# Designing a minibinder for a Vibrio LysR-family regulator

The starting design is a 64-residue minibinder that lays its second helix and the following loop against a LysR-family transcriptional regulator from Vibrio. All structures and binding effects here are computed, not measured.

Target: MRVGIDPLVFNQQVKQSLFDFSERFPETELTILTKPSHILGQYLHHHKVDIAIGNPYHKTDYAFNVDELFLVNCLWVAHQDMLQSPLSSSTRILLLDGCEDTVDLSNIAQHNIWILDDSRTILDMCIAQKGIAFLPQHLLDNQTTATKLAPILGETFLFGKQIYASLMWPQHADFSHQHQWIHDKLRKR

Starting binder: PGKYLSAGGGESIEEQERRLYRLLQRAWNRARTPADLNEVQQLYIEIWNESGGRFVAKPLPKPQ

On binder helix 2, Q41 and Y44 rest on target P151–L153, Q42 and I45 meet target L83, and W48 sits among target L75, L140, T144, A150 and P151. Throughout, residues numbered up to 64 are the binder's and higher ones are the target's.

## Round 1

Problem: Loop residue L5 has no steady target contact, and loop residue R54 grazes target Q137. What does L5F/R54K do?

Solution: Predicted affinity is higher, and both mutations are kept. K54 forms a salt bridge with target D141 and a backbone hydrogen bond to Q137. F5 makes no steady contact, so lysine is the likelier contributor, though neither is tested alone.

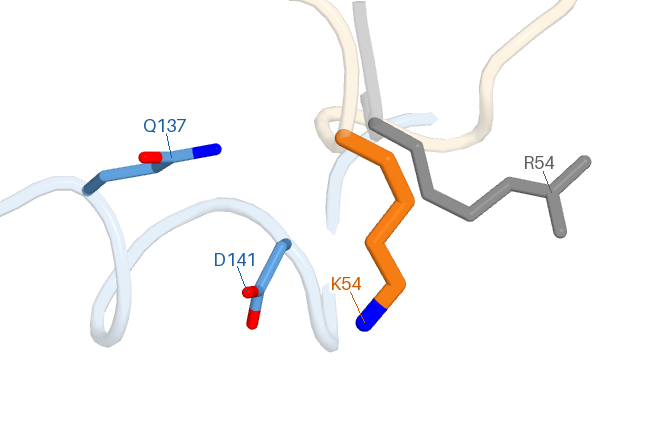
R54K beside target Q137 and D141, with the old side chain gray, the new one orange and target residues blue. Here and below, any dashes link polar atoms that lie close in one sampled model; some don't hold up in repeat predictions, and the text doesn't count them.

## Round 2

Problem: On helix 2, V40 now touches target L153, while Y44 lies against P151 and L153. How does V40T/Y44F fare?

Solution: It scores far below the best design so far, with no reliable binding position. Adding a hydroxyl beside leucine or removing tyrosine's hydroxyl could be responsible.

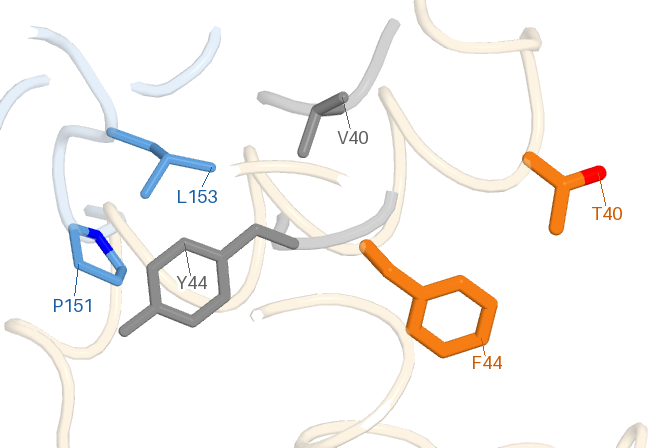
V40T/Y44F overlaid on the earlier pose, near target P151 and L153.

## Round 3

Problem: Q41 contacts target L83, I152 and L153 and hydrogen-bonds to the backbone of P151 and L153, which Y44 also touches. What follows from Q41L/Y44L?

Solution: The mutations are predicted to destabilize the complex greatly, leaving its arrangement uncertain. Leucine offers neither glutamine's hydrogen bonds nor tyrosine's broad ring, and either loss may matter.

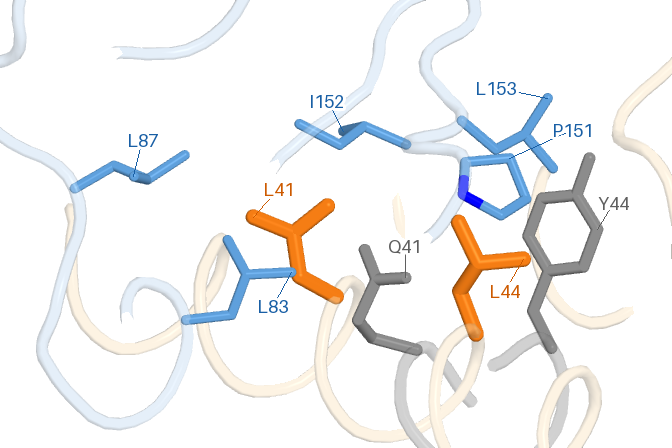
Q41L/Y44L with target L83, P151, I152 and L153.

## Round 4

Problem: Y44 covers target P151 and L153, and N49, further along helix 2, hydrogen-bonds to Q80. What about Y44E/N49S?

Solution: Predicted affinity is far lower, and no convincing pose emerges. Glutamate brings charge to a nonpolar patch, while serine may be too short to reach Q80.

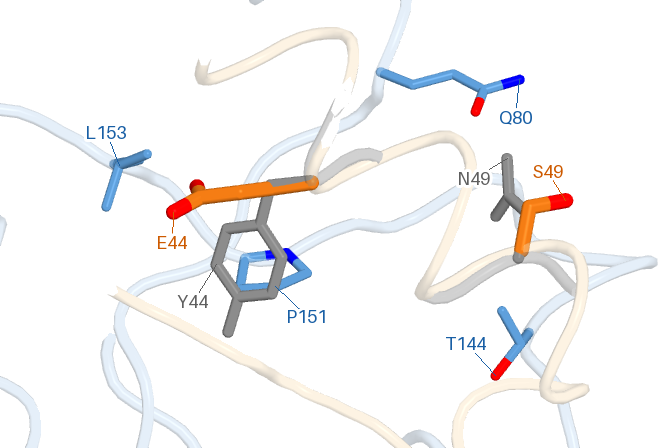
Y44E/N49S overlaid on the earlier pose, near target Q80, P151 and L153.

## Round 5

Problem: N38, on helix 2, hydrogen-bonds to the backbone of target Q84. What does N38Q change?

Solution: The modelled interface improves, and Q38 is carried forward. It lies against target S85 and hydrogen-bonds to its backbone, probably thanks to the extra methylene's reach. The gain comes even though K54's salt bridge disappears.

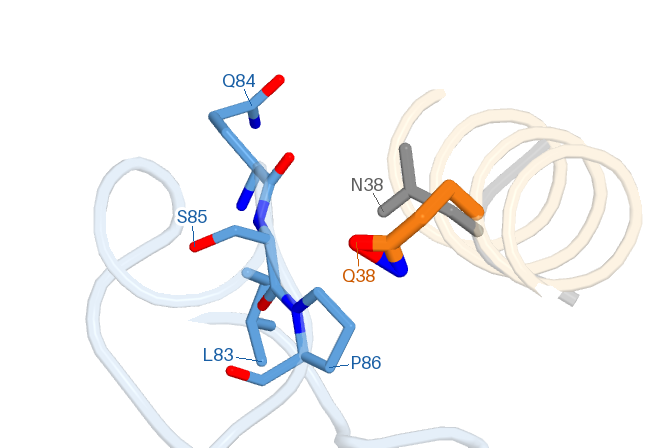
N38Q beside target L83, Q84, S85 and P86.

## Round 6

Problem: Y21, on helix 1, has no steady contact with the target. Does Y21R matter?

Solution: Predicted affinity is essentially unchanged, so Y21 stays. Arginine finds no lasting partner either, as fits a position outside the interface.

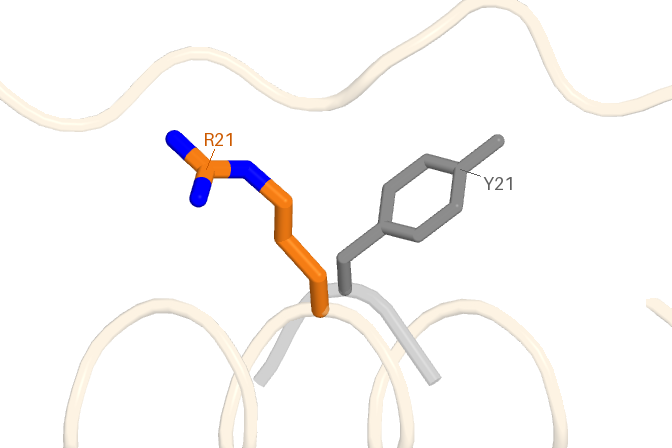
Y21R, with no target residue close enough to draw.

## Round 7

Problem: Loop residue V56 rests against target Q137. What is the effect of V56Y?

Solution: It scores about level with the best design so far, which retains valine. Tyrosine touches target N73, L75, Q137 and Q162 and hydrogen-bonds to K161's backbone. However, W48 loses target T144 and G52 loses a backbone hydrogen bond to N142, which may cancel the gains.

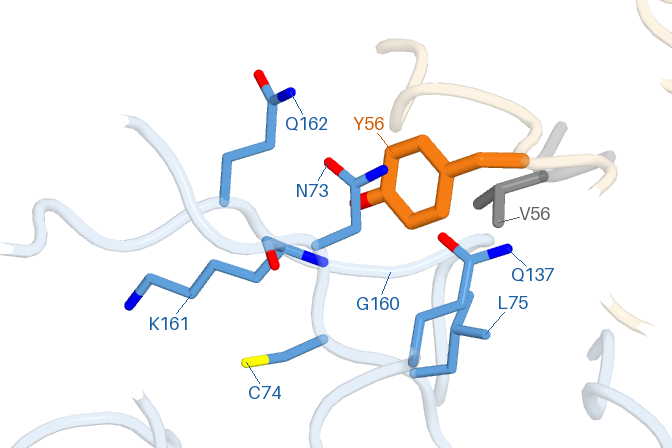
V56Y among target N73, L75, Q137, K161 and Q162.

## Round 8

Problem: V40 sits against target L153. How does V40E compare?

Solution: The variant is predicted to bind more weakly and is dropped. Glutamate only brushes L153, and binder W28 loses contact with target L153–E155. This leucine seems to prefer a nonpolar neighbor.

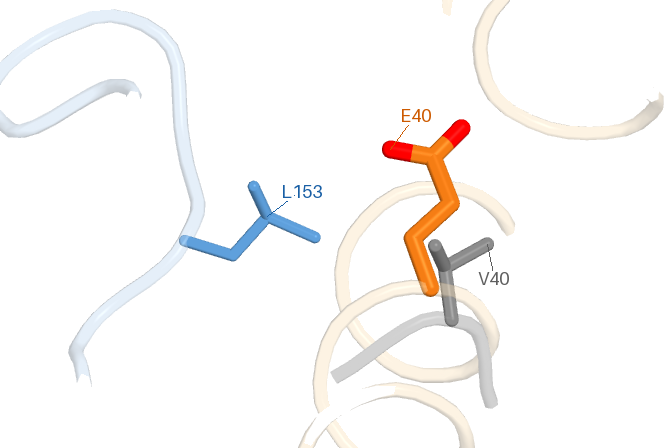
V40E beside target L153.

## Round 9

Problem: Q38 engages target S85, and Q41 hydrogen-bonds to the backbone of P151 and L153. What happens with Q38N/Q41M?

Solution: The modelled interface deteriorates sharply, with no dependable pose. Restoring N38 alone would simply recreate the round 1 design, which implicates M41. Methionine approximates glutamine's size but lacks the amide that presumably anchors it to the target backbone.

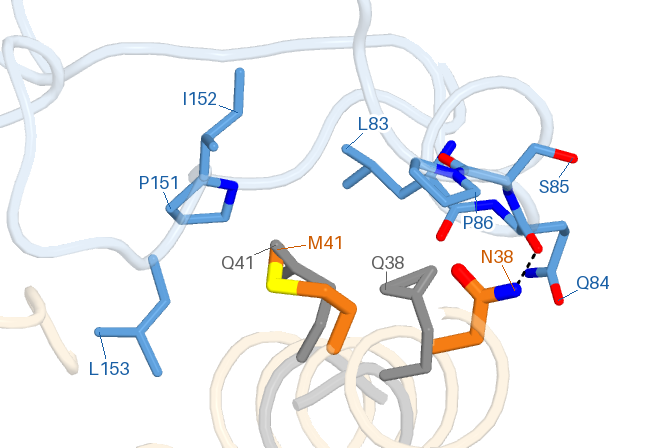
Q38N/Q41M near target Q84, S85, P151 and L153.

## Round 10

Problem: In the loop, F55 skims target Q137 and V56 leans on it. What does F55Y/V56A do?

Solution: Predicted affinity is much lower, and the binder's placement becomes uncertain. Alanine may leave too little packing, or the added hydroxyl may disturb the loop; the pair cannot separate these possibilities.

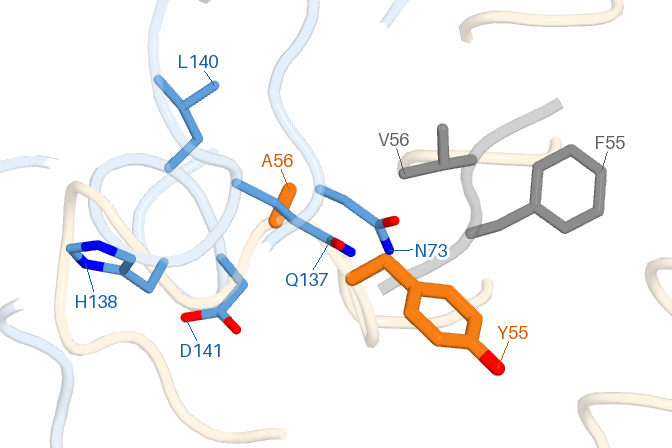
F55Y/V56A overlaid on the earlier pose, near target N73, Q137 and D141.

## Round 11

Problem: Loop residue G53 hydrogen-bonds through its backbone to target Q137. What is the effect of adding a methyl group with G53A?

Solution: This is predicted to destabilize the complex severely, and no reliable pose remains. The turn after helix 2 may need backbone angles that favor glycine, or it may lack room for a side chain.

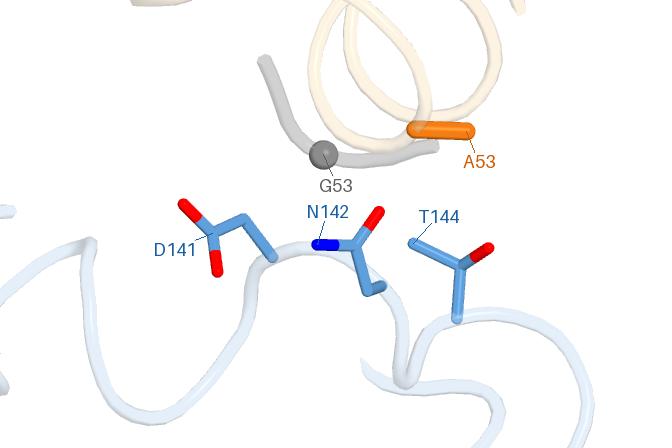
G53A overlaid on the earlier pose, near target D141, N142 and T144.

## Round 12

Problem: Neither P1, at the N-terminus, nor loop residue A57 steadily touches the target. How does P1S/A57F fare?

Solution: It scores above the best design so far and replaces it. F57 settles against target L153, binder W28 trades G154 and E155 for F159, and K54 regains its salt bridge. S1 has no steady contact, so the ring's nonpolar packing is the likelier cause.

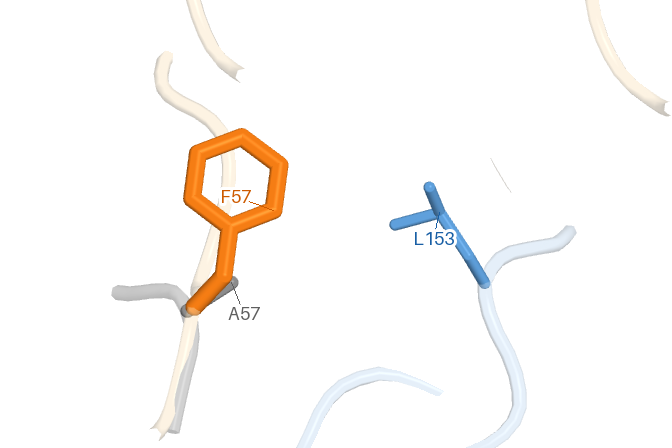
A57F beside target L153.

## Round 13

Problem: Q42, on helix 2, hydrogen-bonds to target Q84 and L83's backbone, while loop residue P59 rests on L153 and F159. What results from Q42N/P59G?

Solution: The variant is predicted to bind far more weakly. The pose shifts, N42 has no steady contact, and G59 only grazes F159. Asparagine is probably too short, while glycine removes proline's packing surface and stiffness; either could hurt.

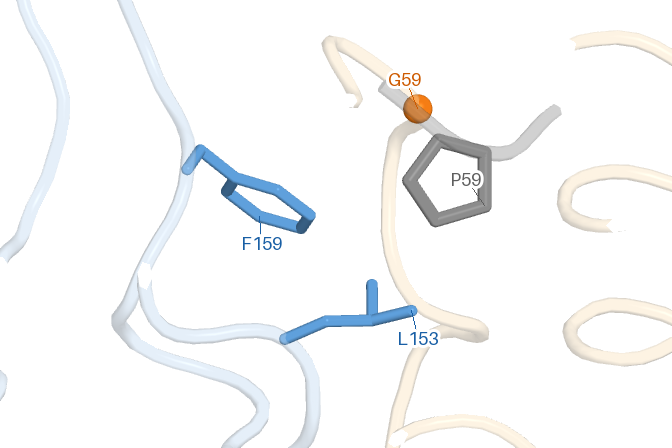
P59G near target L153 and F159.

## Round 14

Problem: I45, on helix 2, fits against target Q80, L83 and A150. How does I45L compare?

Solution: Predicted affinity is lower, so isoleucine stays. Leucine keeps Q80 and L83 but misses A150, and binder W28 and V40 both lose L153. As the two are isomers, the position of the branch appears to matter.

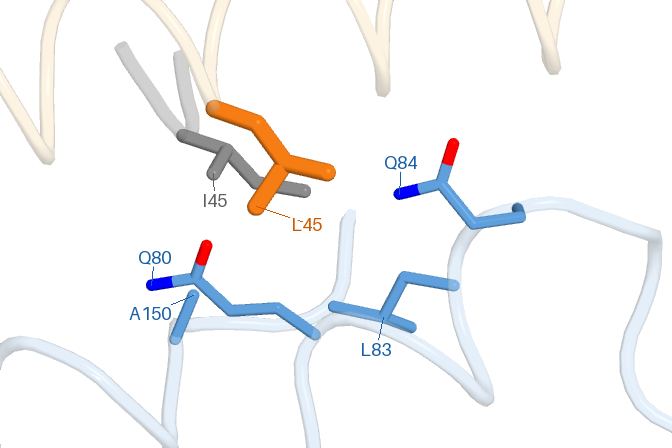
I45L among target Q80, L83, Q84 and A150.

## Round 15

Problem: Q41 hydrogen-bonds to the backbone of target P151 and L153. W48 contacts L75, L140, T144, A150 and P151 and hydrogen-bonds to L149's backbone. What about Q41Y/W48I?

Solution: It scores far below the best design so far, without a credible pose. Tyrosine lacks glutamine's amide, and isoleucine can neither fill tryptophan's space nor donate its side-chain hydrogen bond. Their separate costs are unknown.

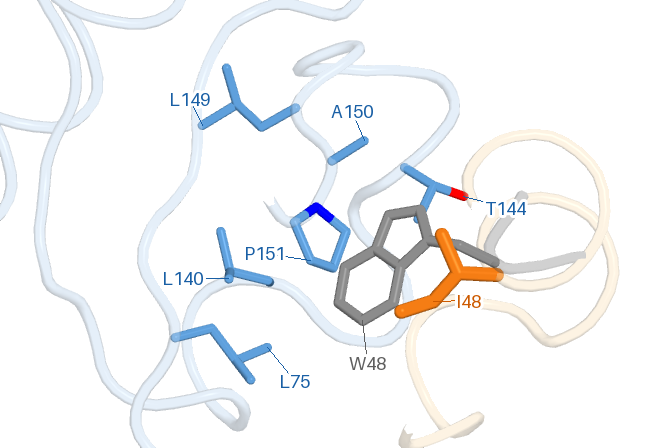
W48I overlaid on the earlier pose, among target L75, L140, T144, L149 and P151.

## Round 16

Problem: F57 lies against target L153. What does F57I do?

Solution: The modelled interface deteriorates, so F57 remains. Isoleucine scarcely reaches L153, binder P59 loses that contact, and W28 loses F159. The larger ring seems to support this nonpolar cluster, consistent with round 12.

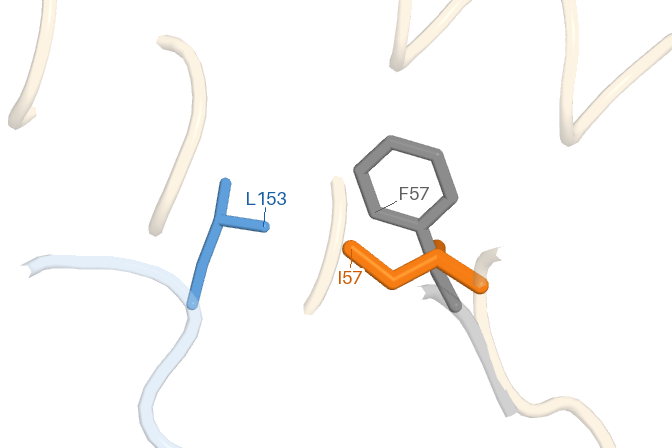
F57I beside target L153.

## Round 17

Problem: V40 touches target L153, and Q42 hydrogen-bonds to Q84 and L83's backbone. What follows from V40R/Q42E?

Solution: Binding is predicted to be far weaker, with no trustworthy pose. Arginine places charge beside leucine, and glutamate cannot donate a hydrogen bond to a backbone carbonyl. Either may be to blame.

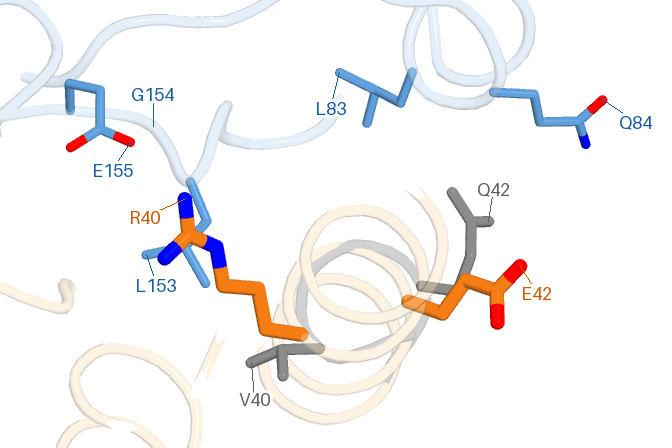
V40R/Q42E near target L83, Q84 and L153.

## Round 18

Problem: In the loop, K58 touches target F159, and P59 touches L153 and F159. How does K58R/P59K fare?

Solution: Predicted affinity holds about steady, and the mutations are not adopted. R58 hydrogen-bonds to target Q162, while K59 keeps proline's contacts and hydrogen-bonds to the backbone of L153, E155 and L158. These bonds may merely repay the cost of shedding water and of losing W28's contact with F159.

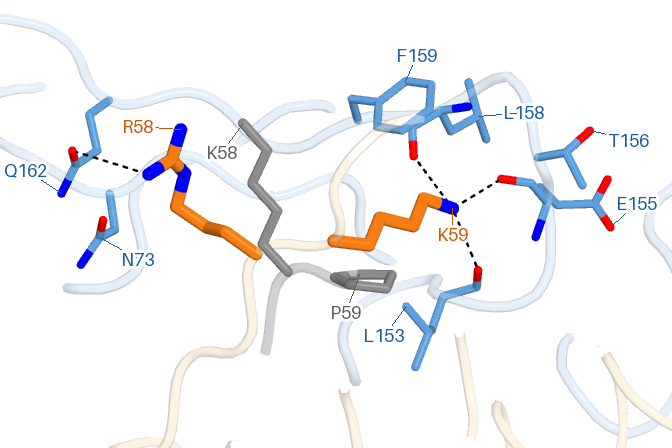
K58R/P59K near target L153, E155, L158, F159 and Q162.

## The final design

The best design is that of round 12. It carries P1S/L5F/N38Q/R54K/A57F and is predicted to bind far more tightly than the start, in a confidently modelled pose.

Final binder: SGKYFSAGGGESIEEQERRLYRLLQRAWNRARTPADLQEVQQLYIEIWNESGGKFVFKPLPKPQ

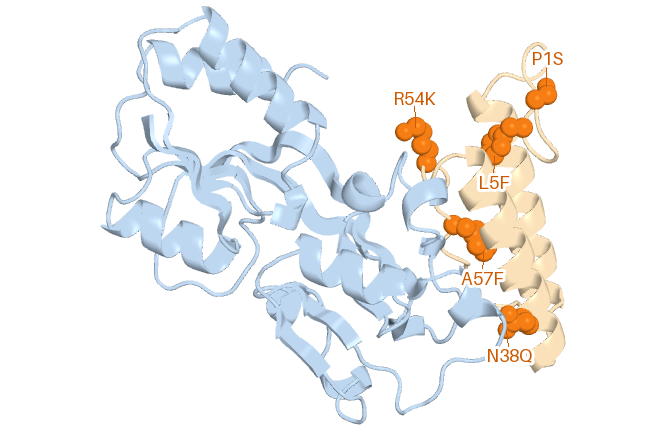
The final complex, with the target pale blue, the binder pale orange and side chains that differ from the start as orange spheres.

## What this target wants

The predictions favor nonpolar packing around target L153, with an aromatic ring at binder position 57, valine at 40 and support from W28 and P59. They also favor glutamines at 38 and 41 to hydrogen-bond to the target backbone, isoleucine at 45 to reach A150, and glycine at 53.

Q42, Y44, W48 and N49 also carry the modelled interface, and K54 pairs with target D141, though these positions are only ever changed alongside others. The predictions argue against charge at 40, losing the amide at 41, adding a side chain at 53 and shrinking 57. Extra hydrogen bonds from positions 56, 58 and 59 bring no net predicted gain.